# Substitutions in an antibody Fv directed at Pseudomonas general stress protein 14

Target sequence: MTDTTLILCFHPDLGRSYTNRTLLESVKDLPGIEIVDLYGAYPSDQVDTKLEVQRLLSAQRLVLQFPVQWYSTPALLKTWQDSVLTRMYYIAYESEGRHLEGLPVMLVATAGNSPESYCETGSNGFDLEQLMHPLRATAHRCQWSWHEPFQVYRANKLSVAELDMIAIRYRARIKRFQCTKLR

Starting Fv, numbered sequentially along each chain: VH: EVQLVESGGGVVQPGRSLRLSCAASGFTDGDSIPHWVRQAPGKGLEWVAVIATFNKGEYYADSVKGRFTISRDNSKSTLYLQMNNLRAEDTAVYYCARLEVELDEGSDDGEDLRMYWGQGTLVTVSS VL: QSVLTQPPSVSAAPGQKVTISCSGSSSIIGDYDFSWYQQLPGTAPKLLIYDNNERPSGIPDRFSGSKSGTSATLGITGLQTGDEADYYCGTDEGDGNQYVFGGGTKLTVL

All structures and binding effects described here were computed, and none was measured.

## VH isoleucine 33 to tyrosine

The affinity of this variant was estimated to be lower than that of the starting design, the initial reference. In CDR-H1, Ile33 had rested against target Asp164, Met165 and Ile168. Tyrosine hydrogen-bonded to the backbone of target Ala161 but lost Met165 and Ile168, suggesting that the ring fitted this helical surface poorly.

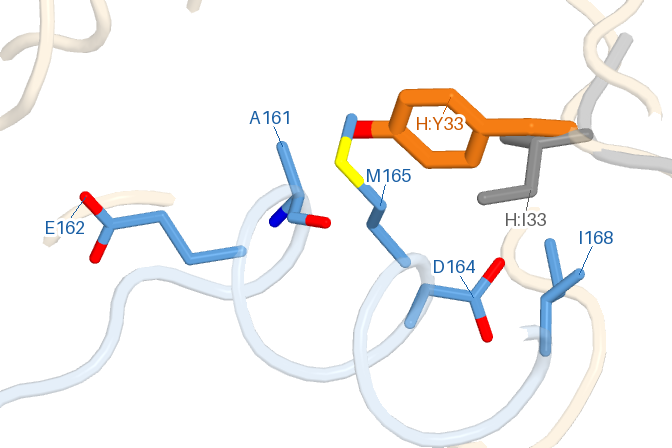
VH isoleucine 33 (gray) to tyrosine (orange), with target Ala161, Asp164, Met165 and Ile168 (blue). Here and below, any dashes link polar atoms that lie close in one sampled model; a bond that most other predictions lack is treated as absent in the text.

## VH phenylalanine 54 to tyrosine

Predicted binding was essentially unchanged. Both rings at this CDR-H2 position lay against target Ser26, Ala167 and Ile168, and the backbone hydrogen bond to target Asp164 persisted. Tyrosine exchanged contact with target Arg171 for Glu25, so the added hydroxyl appeared to be tolerated.

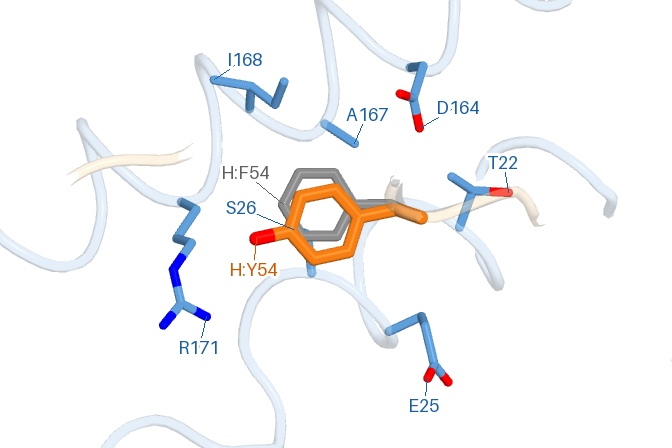
VH phenylalanine 54 to tyrosine, with target Glu25, Ser26, Ala167, Ile168 and Arg171.

## VH glutamate 105 to arginine

In the modelled complex, this variant bound about as favorably as the reference. Glu105, in CDR-H3, had only grazed target Arg176, and arginine found no lasting partner. The position was probably too peripheral for its charge to matter.

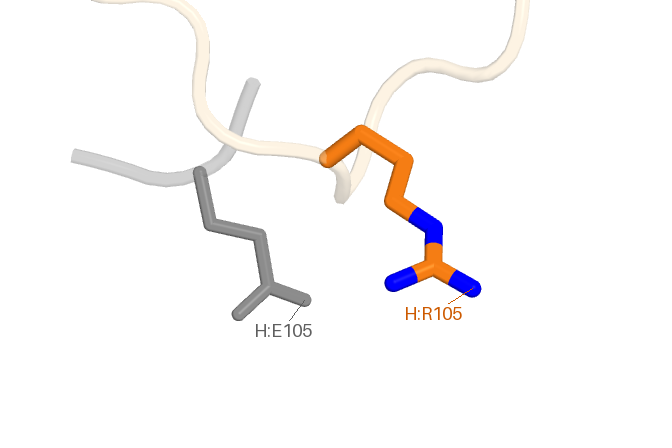
VH glutamate 105 to arginine, with the old binder overlaid on the new pose and no target residue near enough to show.

## VH phenylalanine 54 to arginine

With arginine introduced, predicted affinity fell sharply. The variant could not be placed reliably on the target, so its contacts were unknown. Phenylalanine had covered target Ala167 and Ile168 beside Arg171, a patch plausibly hostile to a flexible, positive side chain.

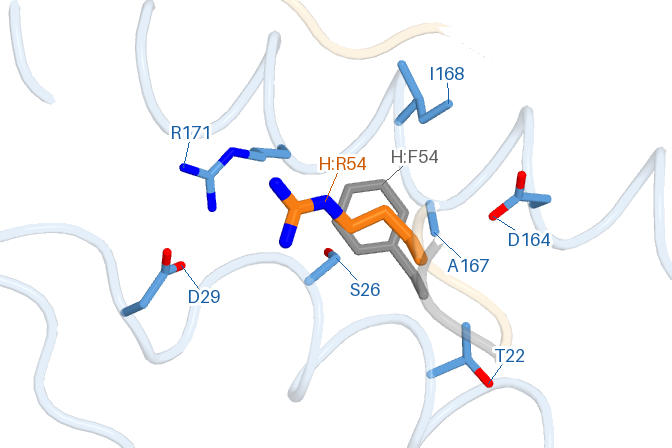
VH phenylalanine 54 to arginine, with target Ser26, Asp164, Ala167, Ile168 and Arg171.

## VH aspartate 109 to glutamate

This binder was expected to engage the target about as tightly as the reference. Asp109, in CDR-H3, had sat near the like charge of target Glu148. The longer glutamate formed a salt bridge with target Arg173 but also lay against Glu148, which may have offset the gain.

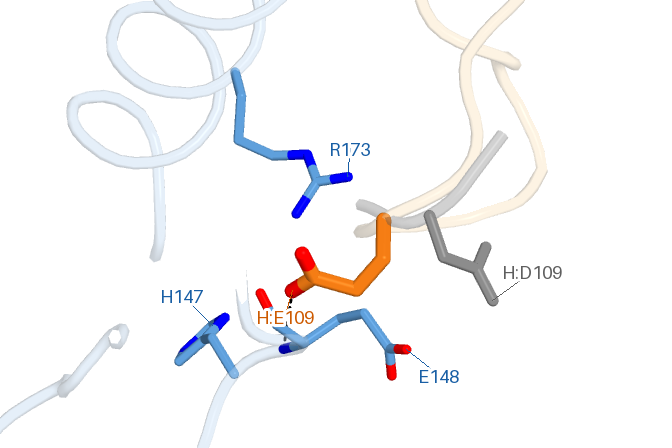
VH aspartate 109 to glutamate, with target His147, Glu148 and Arg173.

## VL aspartate 31 to glutamate

The estimated affinity was below that of the reference. Both residues at this CDR-L1 position hydrogen-bonded to target Arg154 through their backbone, so the contacts did not explain the decline.

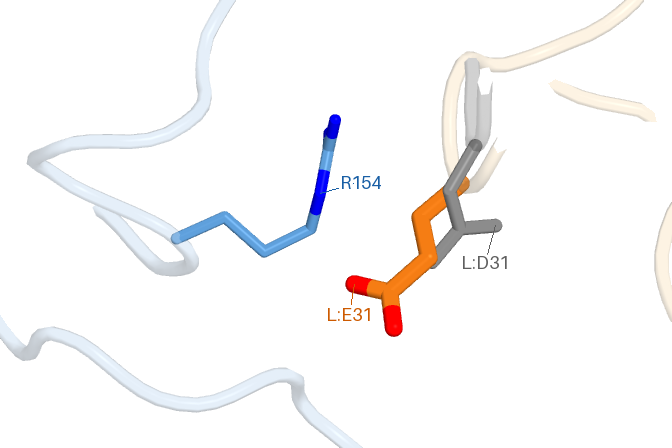
VL aspartate 31 to glutamate, with target Arg154.

## VL aspartate 92 to leucine

The predicted change in binding was a decrease. Asp92, in CDR-L3, had hydrogen-bonded to target Ser159 while lying near the like charge of Glu162. Leucine instead touched target Met165, and the pose shifted, separating VH Leu99 from that methionine. A hydrophobic residue here apparently disturbed the neighboring fit.

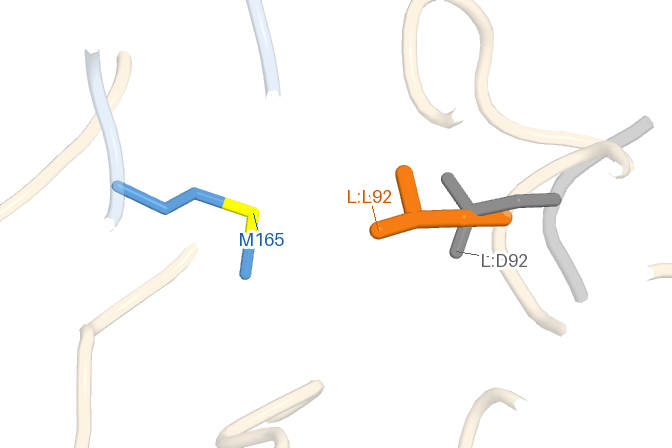
VL aspartate 92 to leucine, with target Met165 and the old binder overlaid on the new pose.

## VL tyrosine 32 to asparagine

In the model, this variant bound much as the reference did. Tyr32, in CDR-L1, had leaned on target Ser159 and Glu162, whereas asparagine merely brushed Glu162. The ring seemed dispensable, although new contacts from VH Asn55 to target Thr22 and Val160 may have compensated.

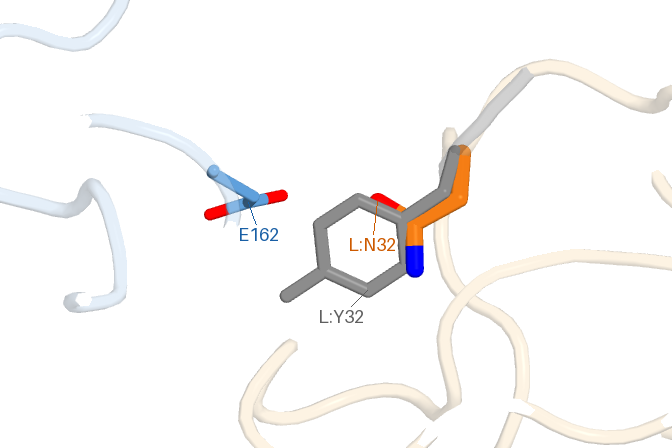
VL tyrosine 32 to asparagine, with target Glu162 and the old binder overlaid on the new pose.

## VH glycine 30 to tyrosine

On this substitution, computed affinity fell. Neither residue made sustained contact with the target, leaving the loss unexplained, although CDR-H1 may have needed the backbone freedom of glycine.

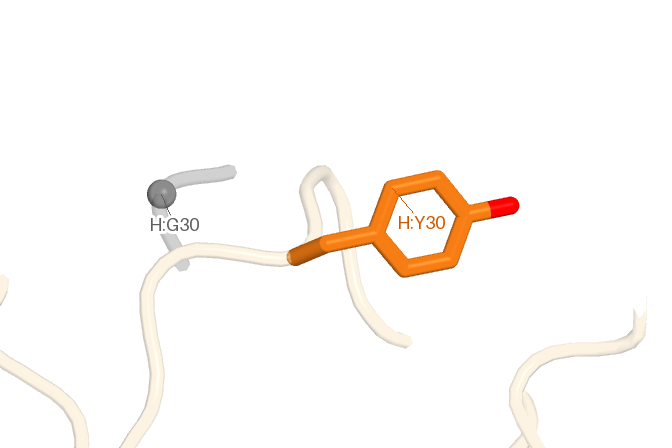
VH glycine 30 to tyrosine, with the old binder overlaid on the new pose and no target residue within range.

## VH serine 107 to alanine

The alanine variant was predicted to hold the target about as tightly as the reference. The backbone hydrogen bond from this CDR-H3 position to target Arg176 disappeared, while VH Asp29 gained a salt bridge with target Lys175. The lost bond was apparently minor or replaceable.

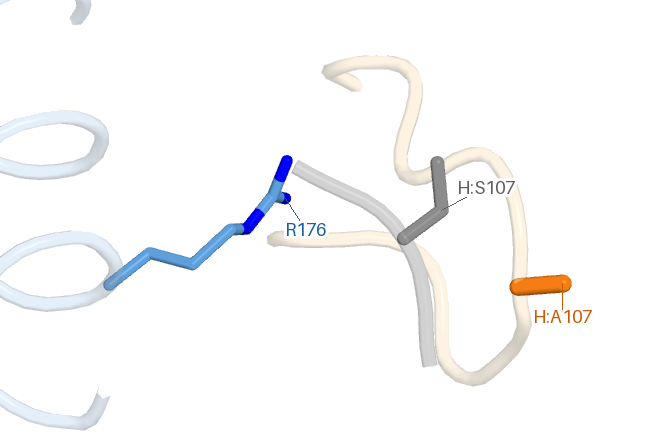
VH serine 107 to alanine, with target Arg176.

## VL aspartate 92 to glutamate

This variant's affinity was estimated to exceed that of the reference, and it became the new reference. Glutamate made no stable target contact, giving up both the bond to Ser159 and the proximity to Glu162. Meanwhile, VL Gly96 bonded to target Ser159 through its backbone, and VH Asn55 to target Thr22. Relieved repulsion could not be the whole explanation, since leucine had also removed it; glutamate may have eased it while remaining polar.

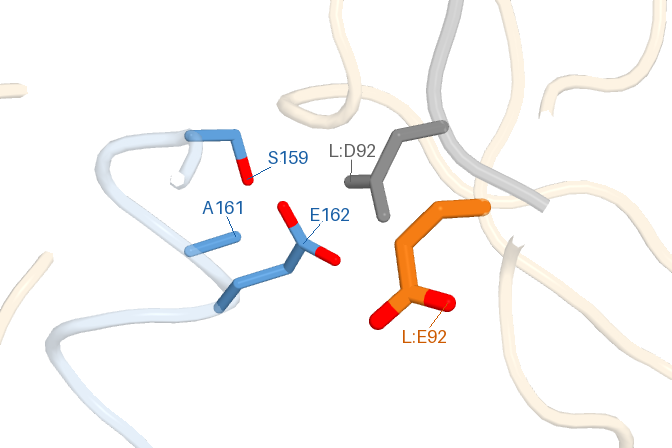
VL aspartate 92 to glutamate, with target Ser159, Ala161 and Glu162.

## VH asparagine 55 to tyrosine and VH aspartate 108 to threonine

Together, these substitutions decreased predicted binding. Asn55, in CDR-H2, had hydrogen-bonded to target Tyr18 and Thr22; tyrosine made neither bond but still lay against Tyr18 and Val160. Position 108, in CDR-H3, had only marginal contacts before and after. The larger change was thus at position 55, though neither substitution was tested alone.

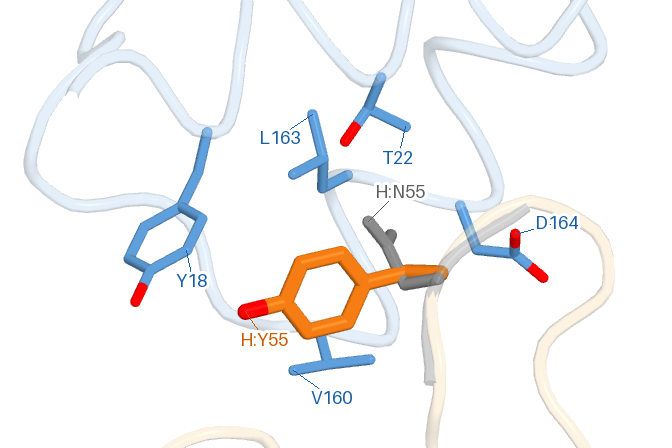
VH asparagine 55 to tyrosine, with target Tyr18, Thr22 and Val160.

## VH isoleucine 33 to glutamine

In the modelled complex, this variant bound more favorably than the reference and replaced it, retaining VL Glu92. Like tyrosine earlier, glutamine lost target Ile168 and bonded to the backbone of Ala161. Unlike tyrosine, it kept contact with target Met165 and hydrogen-bonded to Asp164. A slender chain ending in an amide seemed to suit this mixed polar and nonpolar surface.

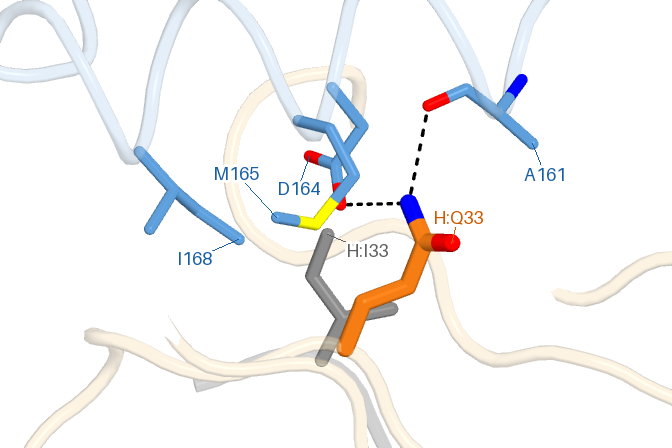
VH isoleucine 33 to glutamine, with target Ala161, Asp164, Met165 and Ile168.

## VH valine 101 to leucine and VH leucine 103 to phenylalanine

With both CDR-H3 residues enlarged, predicted affinity dropped. Leu101 added target Ile168 to the existing contact with Arg169, and Phe103 met target Ala172 and Arg176 as leucine had. Elsewhere, VH Asp31 lost its salt bridge with target Lys175. The extra bulk may have strained the fit, but neither substitution could be singled out.

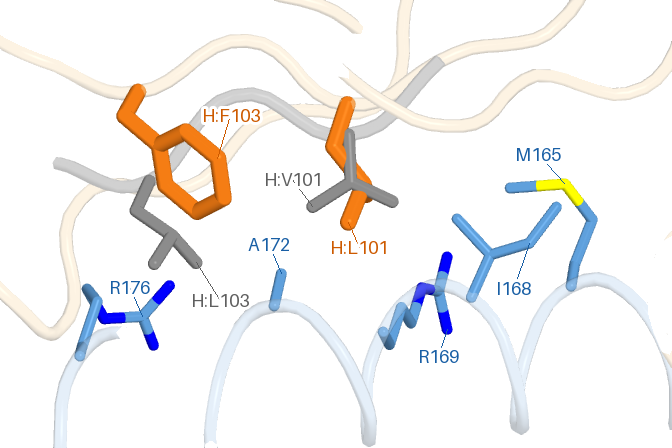
VH valine 101 to leucine and leucine 103 to phenylalanine, with target Ile168, Arg169, Ala172 and Arg176.

## VL aspartate 31 to asparagine

This binder was expected to engage the target about as firmly as the reference. Aspartate now only skimmed target Arg154, whereas asparagine formed a backbone hydrogen bond to it. Given the earlier result with glutamate, length may have mattered more than charge here.

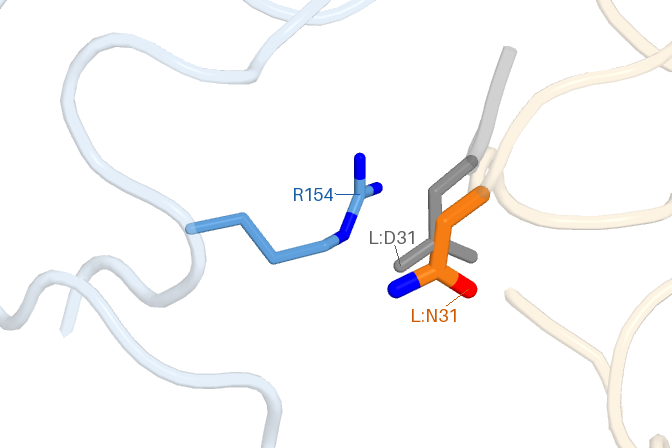
VL aspartate 31 to asparagine, with target Arg154.

## VH asparagine 55 to valine and VL tyrosine 32 to histidine

The estimated affinity was higher than that of the reference, and both substitutions were kept. Valine gave up hydrogen bonds to target Tyr18 and the Val160 backbone, but nestled against Tyr18, Val160, Asp164 and, newly, Leu163. This largely hydrophobic site plausibly suited a compact nonpolar residue. Histidine lost the tyrosine's contacts with target Leu158 and Ser159 but hydrogen-bonded to Glu162. The two contributions could not be separated.

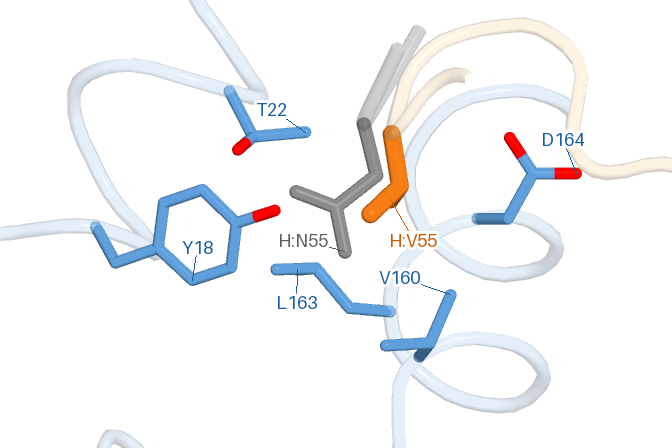
VH asparagine 55 to valine, with target Tyr18, Val160, Leu163 and Asp164.

## The resulting design and the target's preferences

The best design carried VH Gln33, VH Val55, VL His32 and VL Glu92. It was predicted to bind far better than the starting Fv, with a confidently modelled interface.

Final sequence: VH: EVQLVESGGGVVQPGRSLRLSCAASGFTDGDSQPHWVRQAPGKGLEWVAVIATFVKGEYYADSVKGRFTISRDNSKSTLYLQMNNLRAEDTAVYYCARLEVELDEGSDDGEDLRMYWGQGTLVTVSS VL: QSVLTQPPSVSAAPGQKVTISCSGSSSIIGDHDFSWYQQLPGTAPKLLIYDNNERPSGIPDRFSGSKSGTSATLGITGLQTGDEADYYCGTEEGDGNQYVFGGGTKLTVL

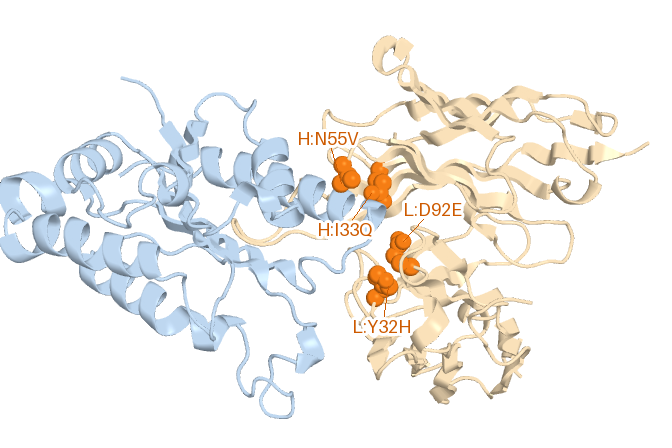
The final complex, with the target in pale blue, the binder in pale orange and the substituted side chains as orange spheres.

The predicted interface centered on the target helix running from Val160 to Arg176. The predictions favored an aromatic ring at VH 54, over target Ala167 and Ile168, and a slim hydrogen-bonding side chain at VH 33, reaching target Ala161 and Asp164. They also favored glutamate at VL 92, which bonded to target Ser159 in the final model. A small hydrophobe at VH 55, beside target Val160 and Leu163, and a hydrogen-bond donor at VL 32, facing target Glu162, were supported only as a pair. VH Leu99, Val101 and Leu113 covered target Met165, Ile168 and Arg169, while binder carboxylates paired with the surrounding arginines.

The predictions weighed most heavily against arginine at VH 54. They also disfavored tyrosine at VH 30 or 33, leucine at VL 92, glutamate at VL 31, tyrosine at VH 55 combined with threonine at VH 108, and joint enlargement of VH 101 and 103. The substitutions tried at VH 105, 107 and 109 made little predicted difference.